Designing a minibinder against a TonB-dependent receptor plug domain-containing protein

The binder covers a surface of this TonB-dependent receptor plug domain-containing protein where a short helix meets strands and loops, mixing hydrophobic and polar side chains.

Target sequence: MKSSLLIILSATLFGCSHPHAFVLNDTEKNRYYVSEMVNKVFEENQINESPLIVINGIPFEYDKKQDTILLPLKKSDIKSLNFLNQNSSRIIYNEKENGGAIIITTKNSD

Starting 74-residue binder: SMNKEEKKEKIAELLAEVEALYQELKRKEIGVERHKKIMEDLKEEVEKLWNQGKLMQIIIFLENVIIKFKRQLQ

In silico complex, binder last:
């Protein structure tokens, strides 16, 4: 009984959490373009598991209960892909709702 | 890509634009206390990022502040 509780606590201490898989509406070659950047900046402690997604300045709402999130974009649509760390994102957007932001602009956003 | 001095020049330009938009928000009495807090926190965050040499992160941050402020003025 107590050994099982200790094992559960130890697993949480090892950081078993991971960010959502943000998947493009694209071929298998390009599908994980955004997710790769998200994983990198998450590992650098710049964002949490559920960052705000901002496409052309507009927040993209997604279900935080889903492991995989489909973005309505192909890689070829993307002009720039950047991030905001947690503190920067909180300053700009609602402080209660975000642990960082992924900033996407598209080639025809003008 | 921009070198370090070009990034610093861009940051100065973006800060000036942020300040101008803030004064317009203040003049129109749009979210005065909210935007005053944003400006205080912005100055601290820019200083932290600057001291860390994260100049591109400042540029992205300020660009998105500008986008947010412009939307508030619409």
């Amino acid at each position: 009984m107590k050994s099982s509780l200790l094992i559960i606590l130890s697993a949480t201490l090892f950081g078993c959490s991971h960010p959502h898989a943000f998947v493009l509406n694209d071929t298998e070659k390009n599908r994980y373009y955004v997710s790769e950047m998200v994983n990198k900046v998450f590992e650098e402690n710049q964002i949490n598991e559920s960052p705000l997604i901002v496409i052309n300045g507009i927040p993209f709402e997604y279900d935080k209960k889903q492991d995989t999130i489909l973005l309505p974009l192909k890689k070829s649509d993307i002009k720039s892909l950047n991030f905001l760390n947690q503190n920067s994102s909180r300053i700009i957007y609602n402080e209660k709702e975000n642990g960082g932001a992924i900033i996407i602009t598209t080639k025809n956003s003008d | 890509s921009m070198n370090k001095e070009e990034k610093k020049e861009k940051i100065a330009e973006l800060l000036a634009e942020v300040e101008a938009l803030y004064q317009e928000l203040k003049r129109k009495e749009i979210g005065v206390e909210r935007h005053k807090k944003i400006m205080e926190d912005l100055k601290e965050e820019v200083e932290k990022l600057w001291n860390q040499g994260k100049l591109m992160q400042i540029i992205i941050f300020l660009e998105n502040v500008i986008i947010k402020f412009k939307r508030q003025l619409q």

The binder faces target residues such as L84, I91 and I92 with its second and third helices. All structures and binding changes here are computed predictions, not observations. Mutations are always in the binder, and each mutant is built from and compared with the current lead, initially the starting design.

Are I38F, E45L and N64Y likely to hurt the interaction? On helix 2, I38 grazes target I91 and E45 hydrogen-bonds to target N85, N87 and S88. On helix 3, N64 rests against target L84 and I103.

Prediction: Yes, badly. No reliable bound arrangement emerges. Leucine cannot make glutamate's hydrogen bonds, which may contribute.

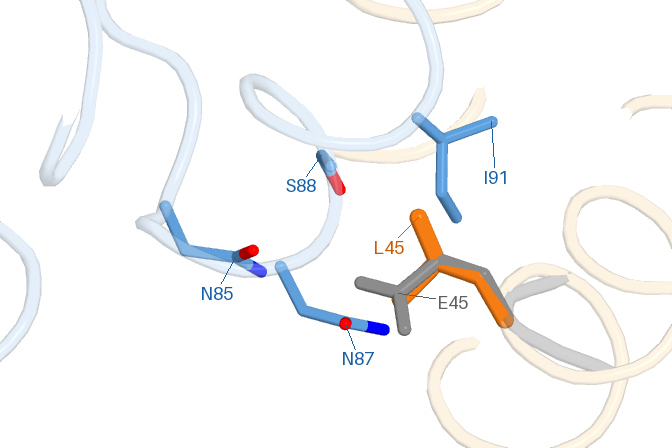
E45L overlaid on the earlier pose near target N85, N87, S88 and I91, with the old side chain gray, the new orange and target residues blue. The close-ups each come from a single predicted structure, whose polar contacts are dashed; only those that persist from model to model count as bonds in the text.

What is the verdict on L42I and I67M? L42, on helix 2, brushes target I91, and I67, on helix 3, brushes target G57.

Prediction: Strongly detrimental. The binder's placement becomes uncertain, which such light contacts do not explain.

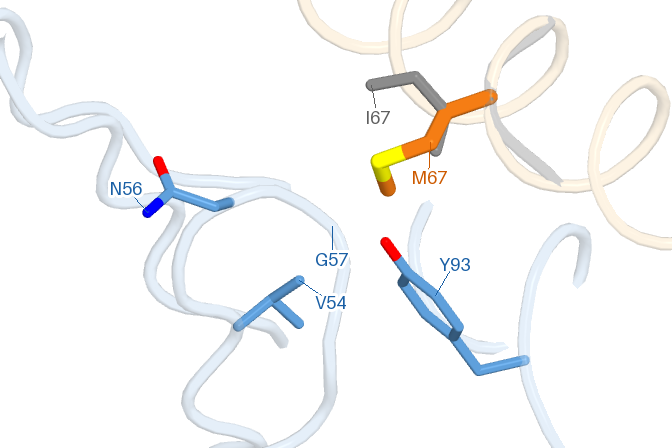
I67M overlaid on the earlier pose near target V54, N56, G57 and Y93.

Is a colleague right that A12K with N64L weakens binding? A12, on helix 1, has no lasting target contact, while N64 meets target L84 and I103.

Prediction: No, binding strengthens, and this becomes the current lead. L64 keeps those contacts and adds target I92, while binder F61 reaches target L84. Extra hydrophobic packing may help, but neither mutation is tested alone.

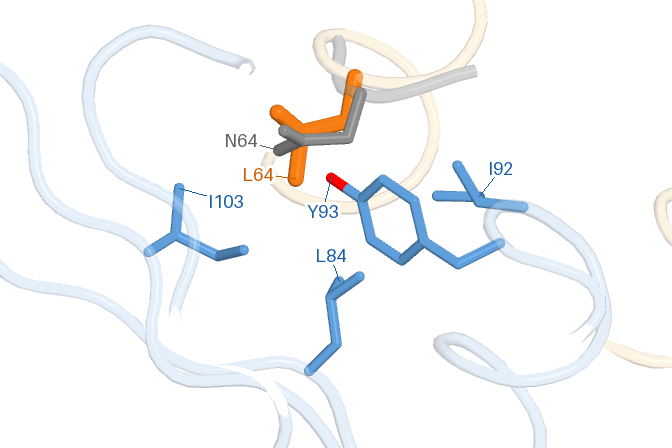
N64L with target L84, I92, Y93 and I103.

Do K10R and A16K compromise binding? Both positions lie on helix 1, without sustained target contact.

Prediction: No, binding is about the same, and neither is kept. The new side chains also stay off the target, which probably explains the result.

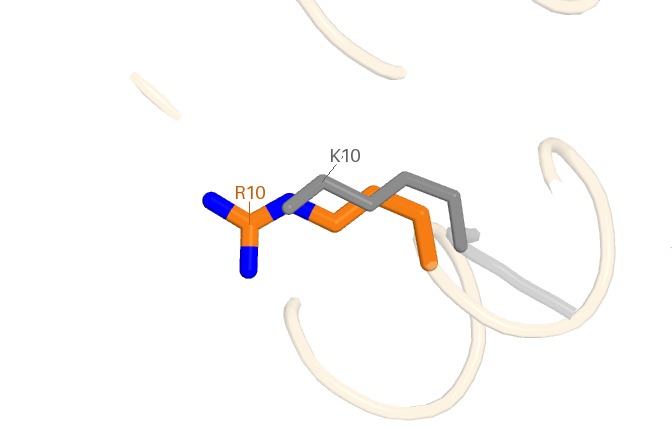
K10R, with no target residue close enough to draw.

Consider D41R, F61I and V65I. D41, on helix 2, forms a salt bridge with target R90 and touches I91. On helix 3, F61 covers target L84, S88, I91 and I92, and V65 meets I92. Does binding rise, fall or hold?

Prediction: It falls. R41 loses the salt bridge and I61 loses target L84, although binder I60 picks it up. I65 still meets target I92. Like charges at the former bridge and a smaller side chain at 61 are plausible causes.

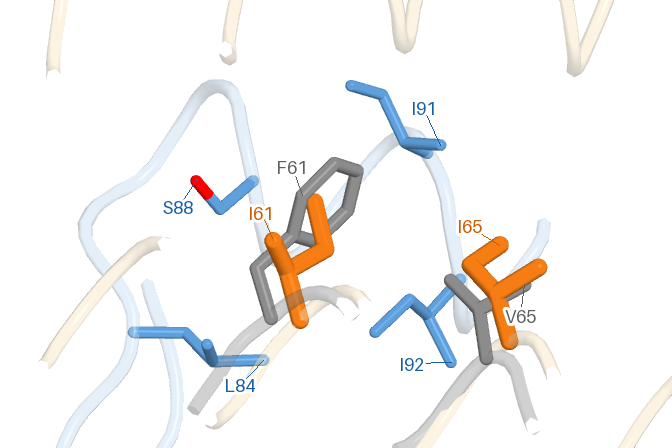
F61I and V65I with target L84, S88, I91 and I92.

Would R34Y, L42N and Q57E hurt the interaction? R34, on helix 2, hydrogen-bonds to the backbone of target I91 and touches N94. L42 skims target I91. Q57, on helix 3, hydrogen-bonds to target Q46 and N85 and lies against F83.

Prediction: Yes, severely. Y34 disengages, N42 remains marginal, and E57 only grazes target F83. The lost hydrogen bonds probably outweigh a new one from binder K68 to the backbone of target I92.

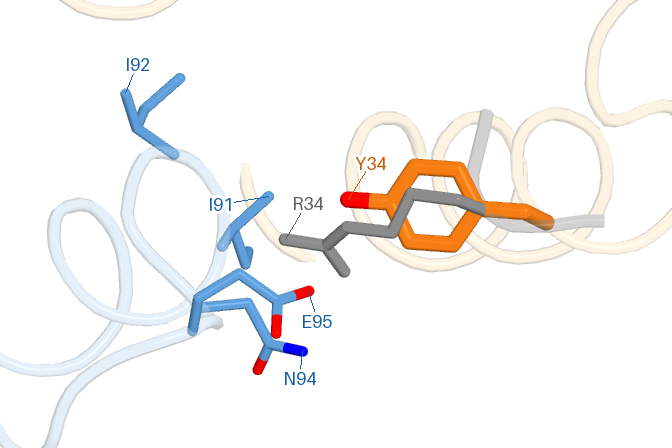
R34Y with target I91, I92, N94 and E95.

Your verdict on E45P, F61V and K68Y? E45 bonds to target N85, N87 and S88, F61 covers the hydrophobic patch, and K68, on helix 3, leans on target I92.

Prediction: Highly detrimental, with no dependable model of the complex. Proline may distort helix 2 besides removing hydrogen bonds, and valine fills less space than phenylalanine.

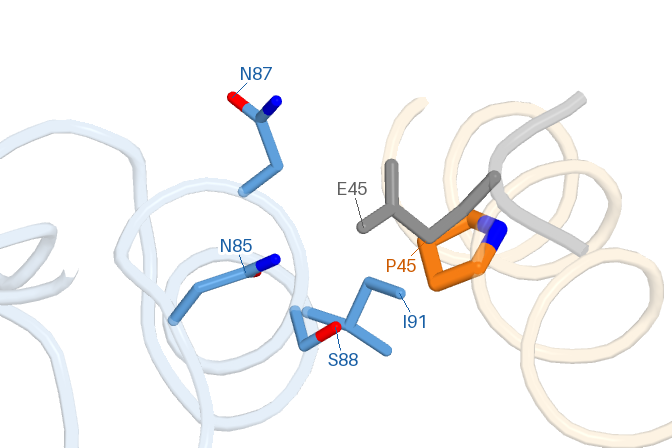
E45P with target N85, N87, S88 and I91.

Is it true that a mutant with K10R, K37E and L64N binds more poorly? K10 and helix 2's K37 do not engage the target, while L64 touches target L84, I92 and I103.

Prediction: No, it binds more strongly and becomes the current lead. The restored N64 touches only target I103, and R10 and E37 make no lasting contact. The contacts do not explain the gain, but leucine at 64 appears dispensable.

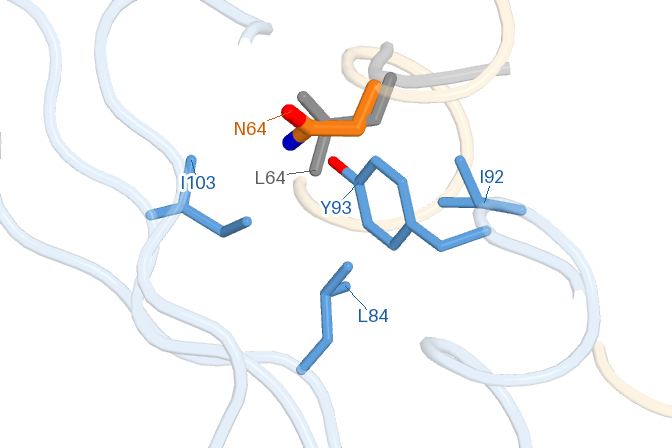
L64N with target L84, I92, Y93 and I103.

Can you tell whether E45I, L49I and F61L compromise binding? E45 holds its polar network, L49 on helix 2 brushes target N85 and S88, and F61 spans target L84, S88, I91 and I92.

Prediction: Yes, greatly, and the binder cannot be placed reliably. Removing both the hydrogen bonds and the aromatic ring may strip the center of the interface.

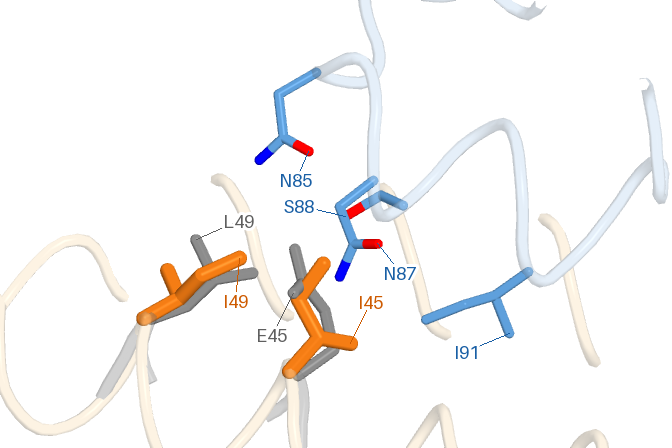
E45I and L49I overlaid on the earlier pose near target N85, N87, S88 and I91.

Take I38Y, L49S and K68L. I38 lightly touches target I91, L49 skims target N85 and S88, and K68 rests on target I92. Is binding raised, lowered or preserved?

Prediction: Lowered sharply. Y38 settles against target I91 and I92, and binder N64 bonds to target Y93, but S49 and L68 withdraw. Binder R34 loses its contacts and D41 its salt bridge, so the bulky tyrosine may be displacing its neighbors.

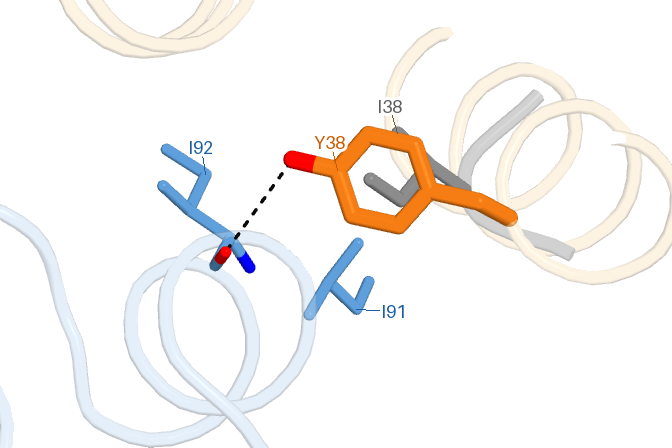
I38Y with target I91 and I92.

Might D41N, L42K and K54R harm the interaction? D41 pairs with target R90, L42 grazes target I91, and the binder's loop residue K54 just reaches target Q46.

Prediction: Yes, greatly, leaving no trustworthy bound structure. Removing a negative charge and adding a positive one near target R90 could be responsible.

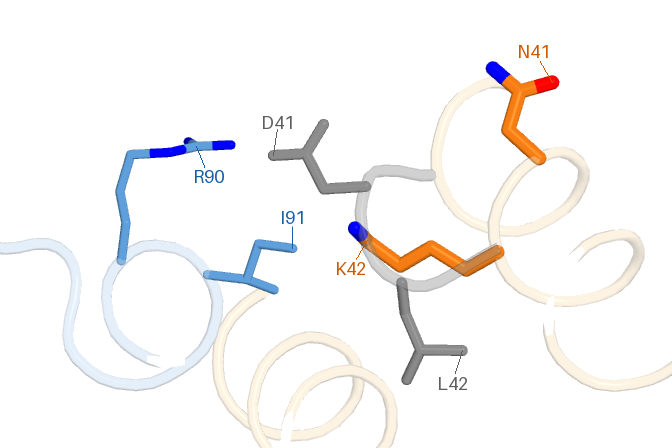
D41N and L42K overlaid on the earlier pose near target R90 and I91.

How would you judge D41T with E45L? Both acids touch target I91, with D41 bridging to target R90 and E45 bonding to target N85, N87 and S88.

Prediction: Very detrimental. The docking is uncertain, plausibly because neither replacement offers a carboxylate to these polar partners.

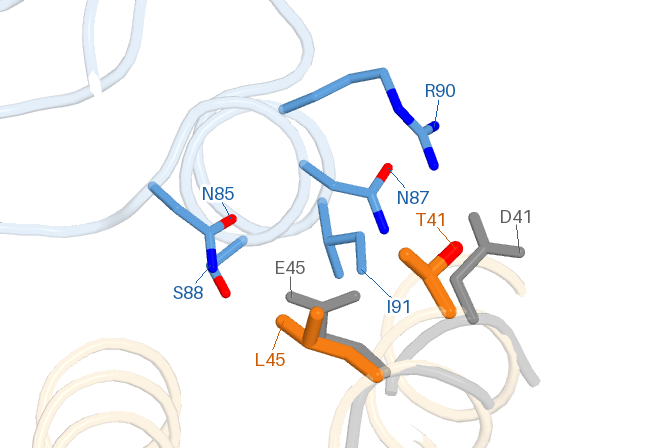
E45L and D41T overlaid on the earlier pose near target N85, N87, S88, R90 and I91.

A colleague expects E45I with L49F to bind more poorly. E45 bonds to target N85, N87 and S88, and L49 sits at that cluster's edge. Do you agree?

Prediction: Binding is indeed far weaker, with no convincing placement. Hydrophobic side chains probably suit this polar cluster poorly.

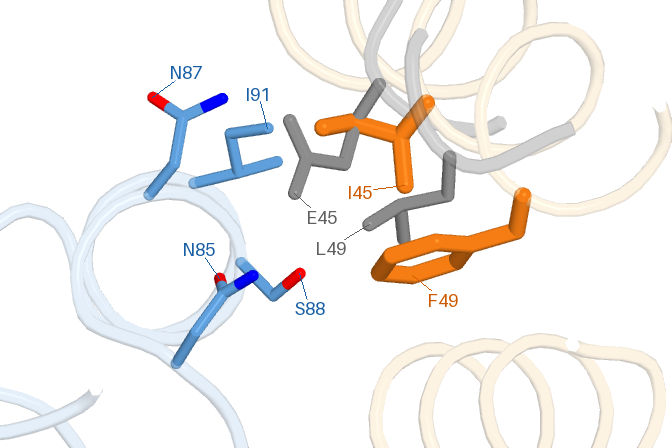
E45I and L49F with target N85, N87, S88 and I91.

Is binding compromised by E45M, K68F and R71K? E45 serves the same cluster, K68 meets target I92, and R71, on helix 3, hydrogen-bonds to the backbone of target N56 and G57.

Prediction: Yes, heavily. M45 and F68 preserve the packing, but the hydrogen bonds from 45 and 71 vanish, as does binder D41's salt bridge. Packing alone seems insufficient.

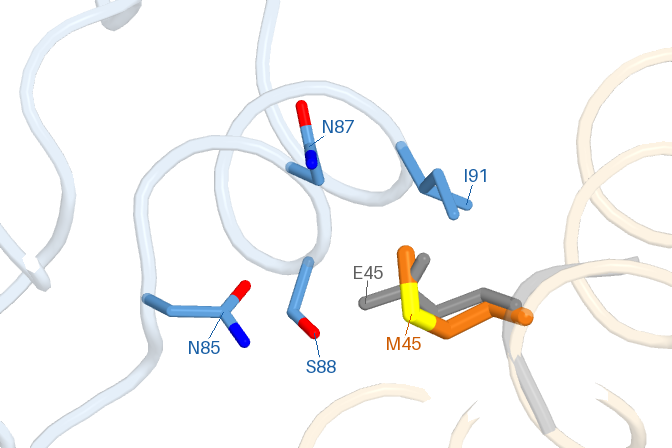
E45M with target N85, N87, S88 and I91.

Consider Q57N, F61Y and R71Q. Q57 now bonds to target N85, F61 covers the hydrophobic patch, and R71 holds the backbone of target N56 and G57. Which way does binding move, if at all?

Prediction: Far down. N57 loses its hydrogen bond, Y61 loses target L84, and Q71 retains only target G57. Binder D41 and E45 lose their links to target R90 and N85, respectively. Shorter polar side chains and an added hydroxyl may together disturb the fit.

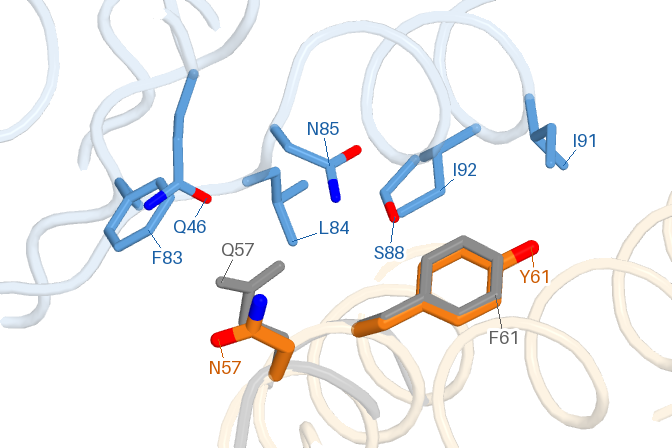
F61Y and Q57N with target Q46, F83, L84, N85, S88, I91 and I92.

Should we expect D41Y and V65I to hurt? D41 pairs with target R90, and V65 lies against target I92.

Prediction: Yes, by a wide margin. I65 keeps its contact, and Y41 touches target N87, S88 and I91, hydrogen-bonding to S88. However, the salt bridge disappears and binder E45 loses target N87, suggesting that tyrosine competes for glutamate's partners.

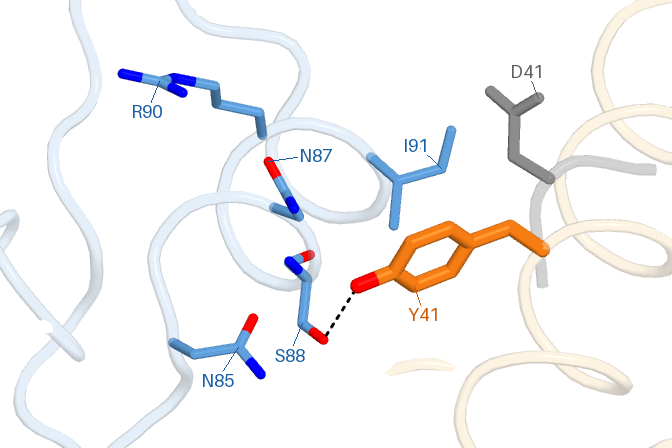
D41Y with target N85, N87, S88, R90 and I91.

What verdict fits I38L, Q57R and R71I? I38 skims target I91, Q57 bonds to target N85, and R71 bonds to the backbone of target N56 and G57.

Prediction: Roughly neutral, so the current lead stays. L38 sits against target I91, R57 contacts target F83 and bonds to its backbone, and I71 rests on target G57. Binder R34 adds a bond to the backbone of target I92. These gains may offset the lost hydrogen bonds.

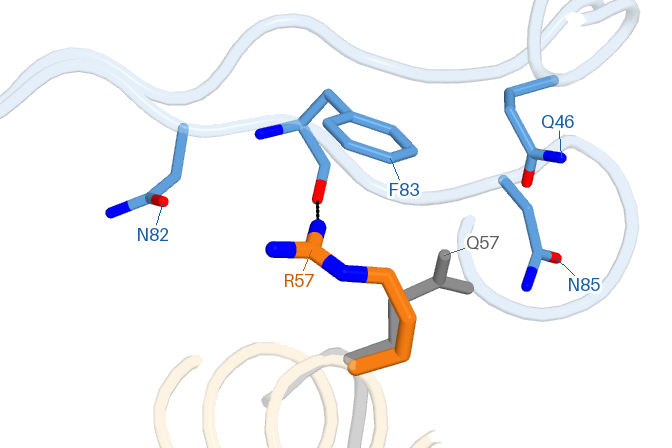
Q57R with target Q46, N82, F83 and N85.

The best design carries K10R, A12K and K37E: SMNKEEKKERIKELLAEVEALYQELKRKEIGVERHKEIMEDLKEEVEKLWNQGKLMQIIIFLENVIIKFKRQLQ

It is predicted to bind far better than the start. None of these residues steadily touches the target, so direct contacts leave the improvement unexplained.

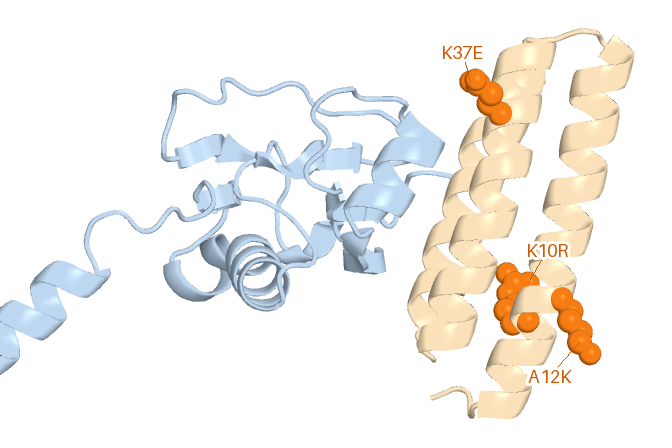
The final complex, with the target pale blue, the binder pale orange and the side chains changed by K10R, A12K and K37E as orange spheres.

What does this target want? The predictions favor keeping two acids on binder helix 2: D41 opposite target R90, and E45 among target N85, N87 and S88. On helix 3 they favor phenylalanine at 61 over target L84, I91 and I92, supported by binder V65 and K68, while position 64 accepts asparagine or leucine. At the edges, the long polar side chains of binder R34, Q57 and R71 supply hydrogen bonds, although Q57R and R71I are tolerated together with I38L.

The predictions disfavor hydrophobic replacements at 45, losing the negative charge at 41, swapping out F61 or K68, and aromatic bulk at 38. Every mutant altering L42 also fares badly. Because the mutations come in groups, these are patterns rather than isolated effects, and they favor preserving the existing polar network over adding contacts at its expense.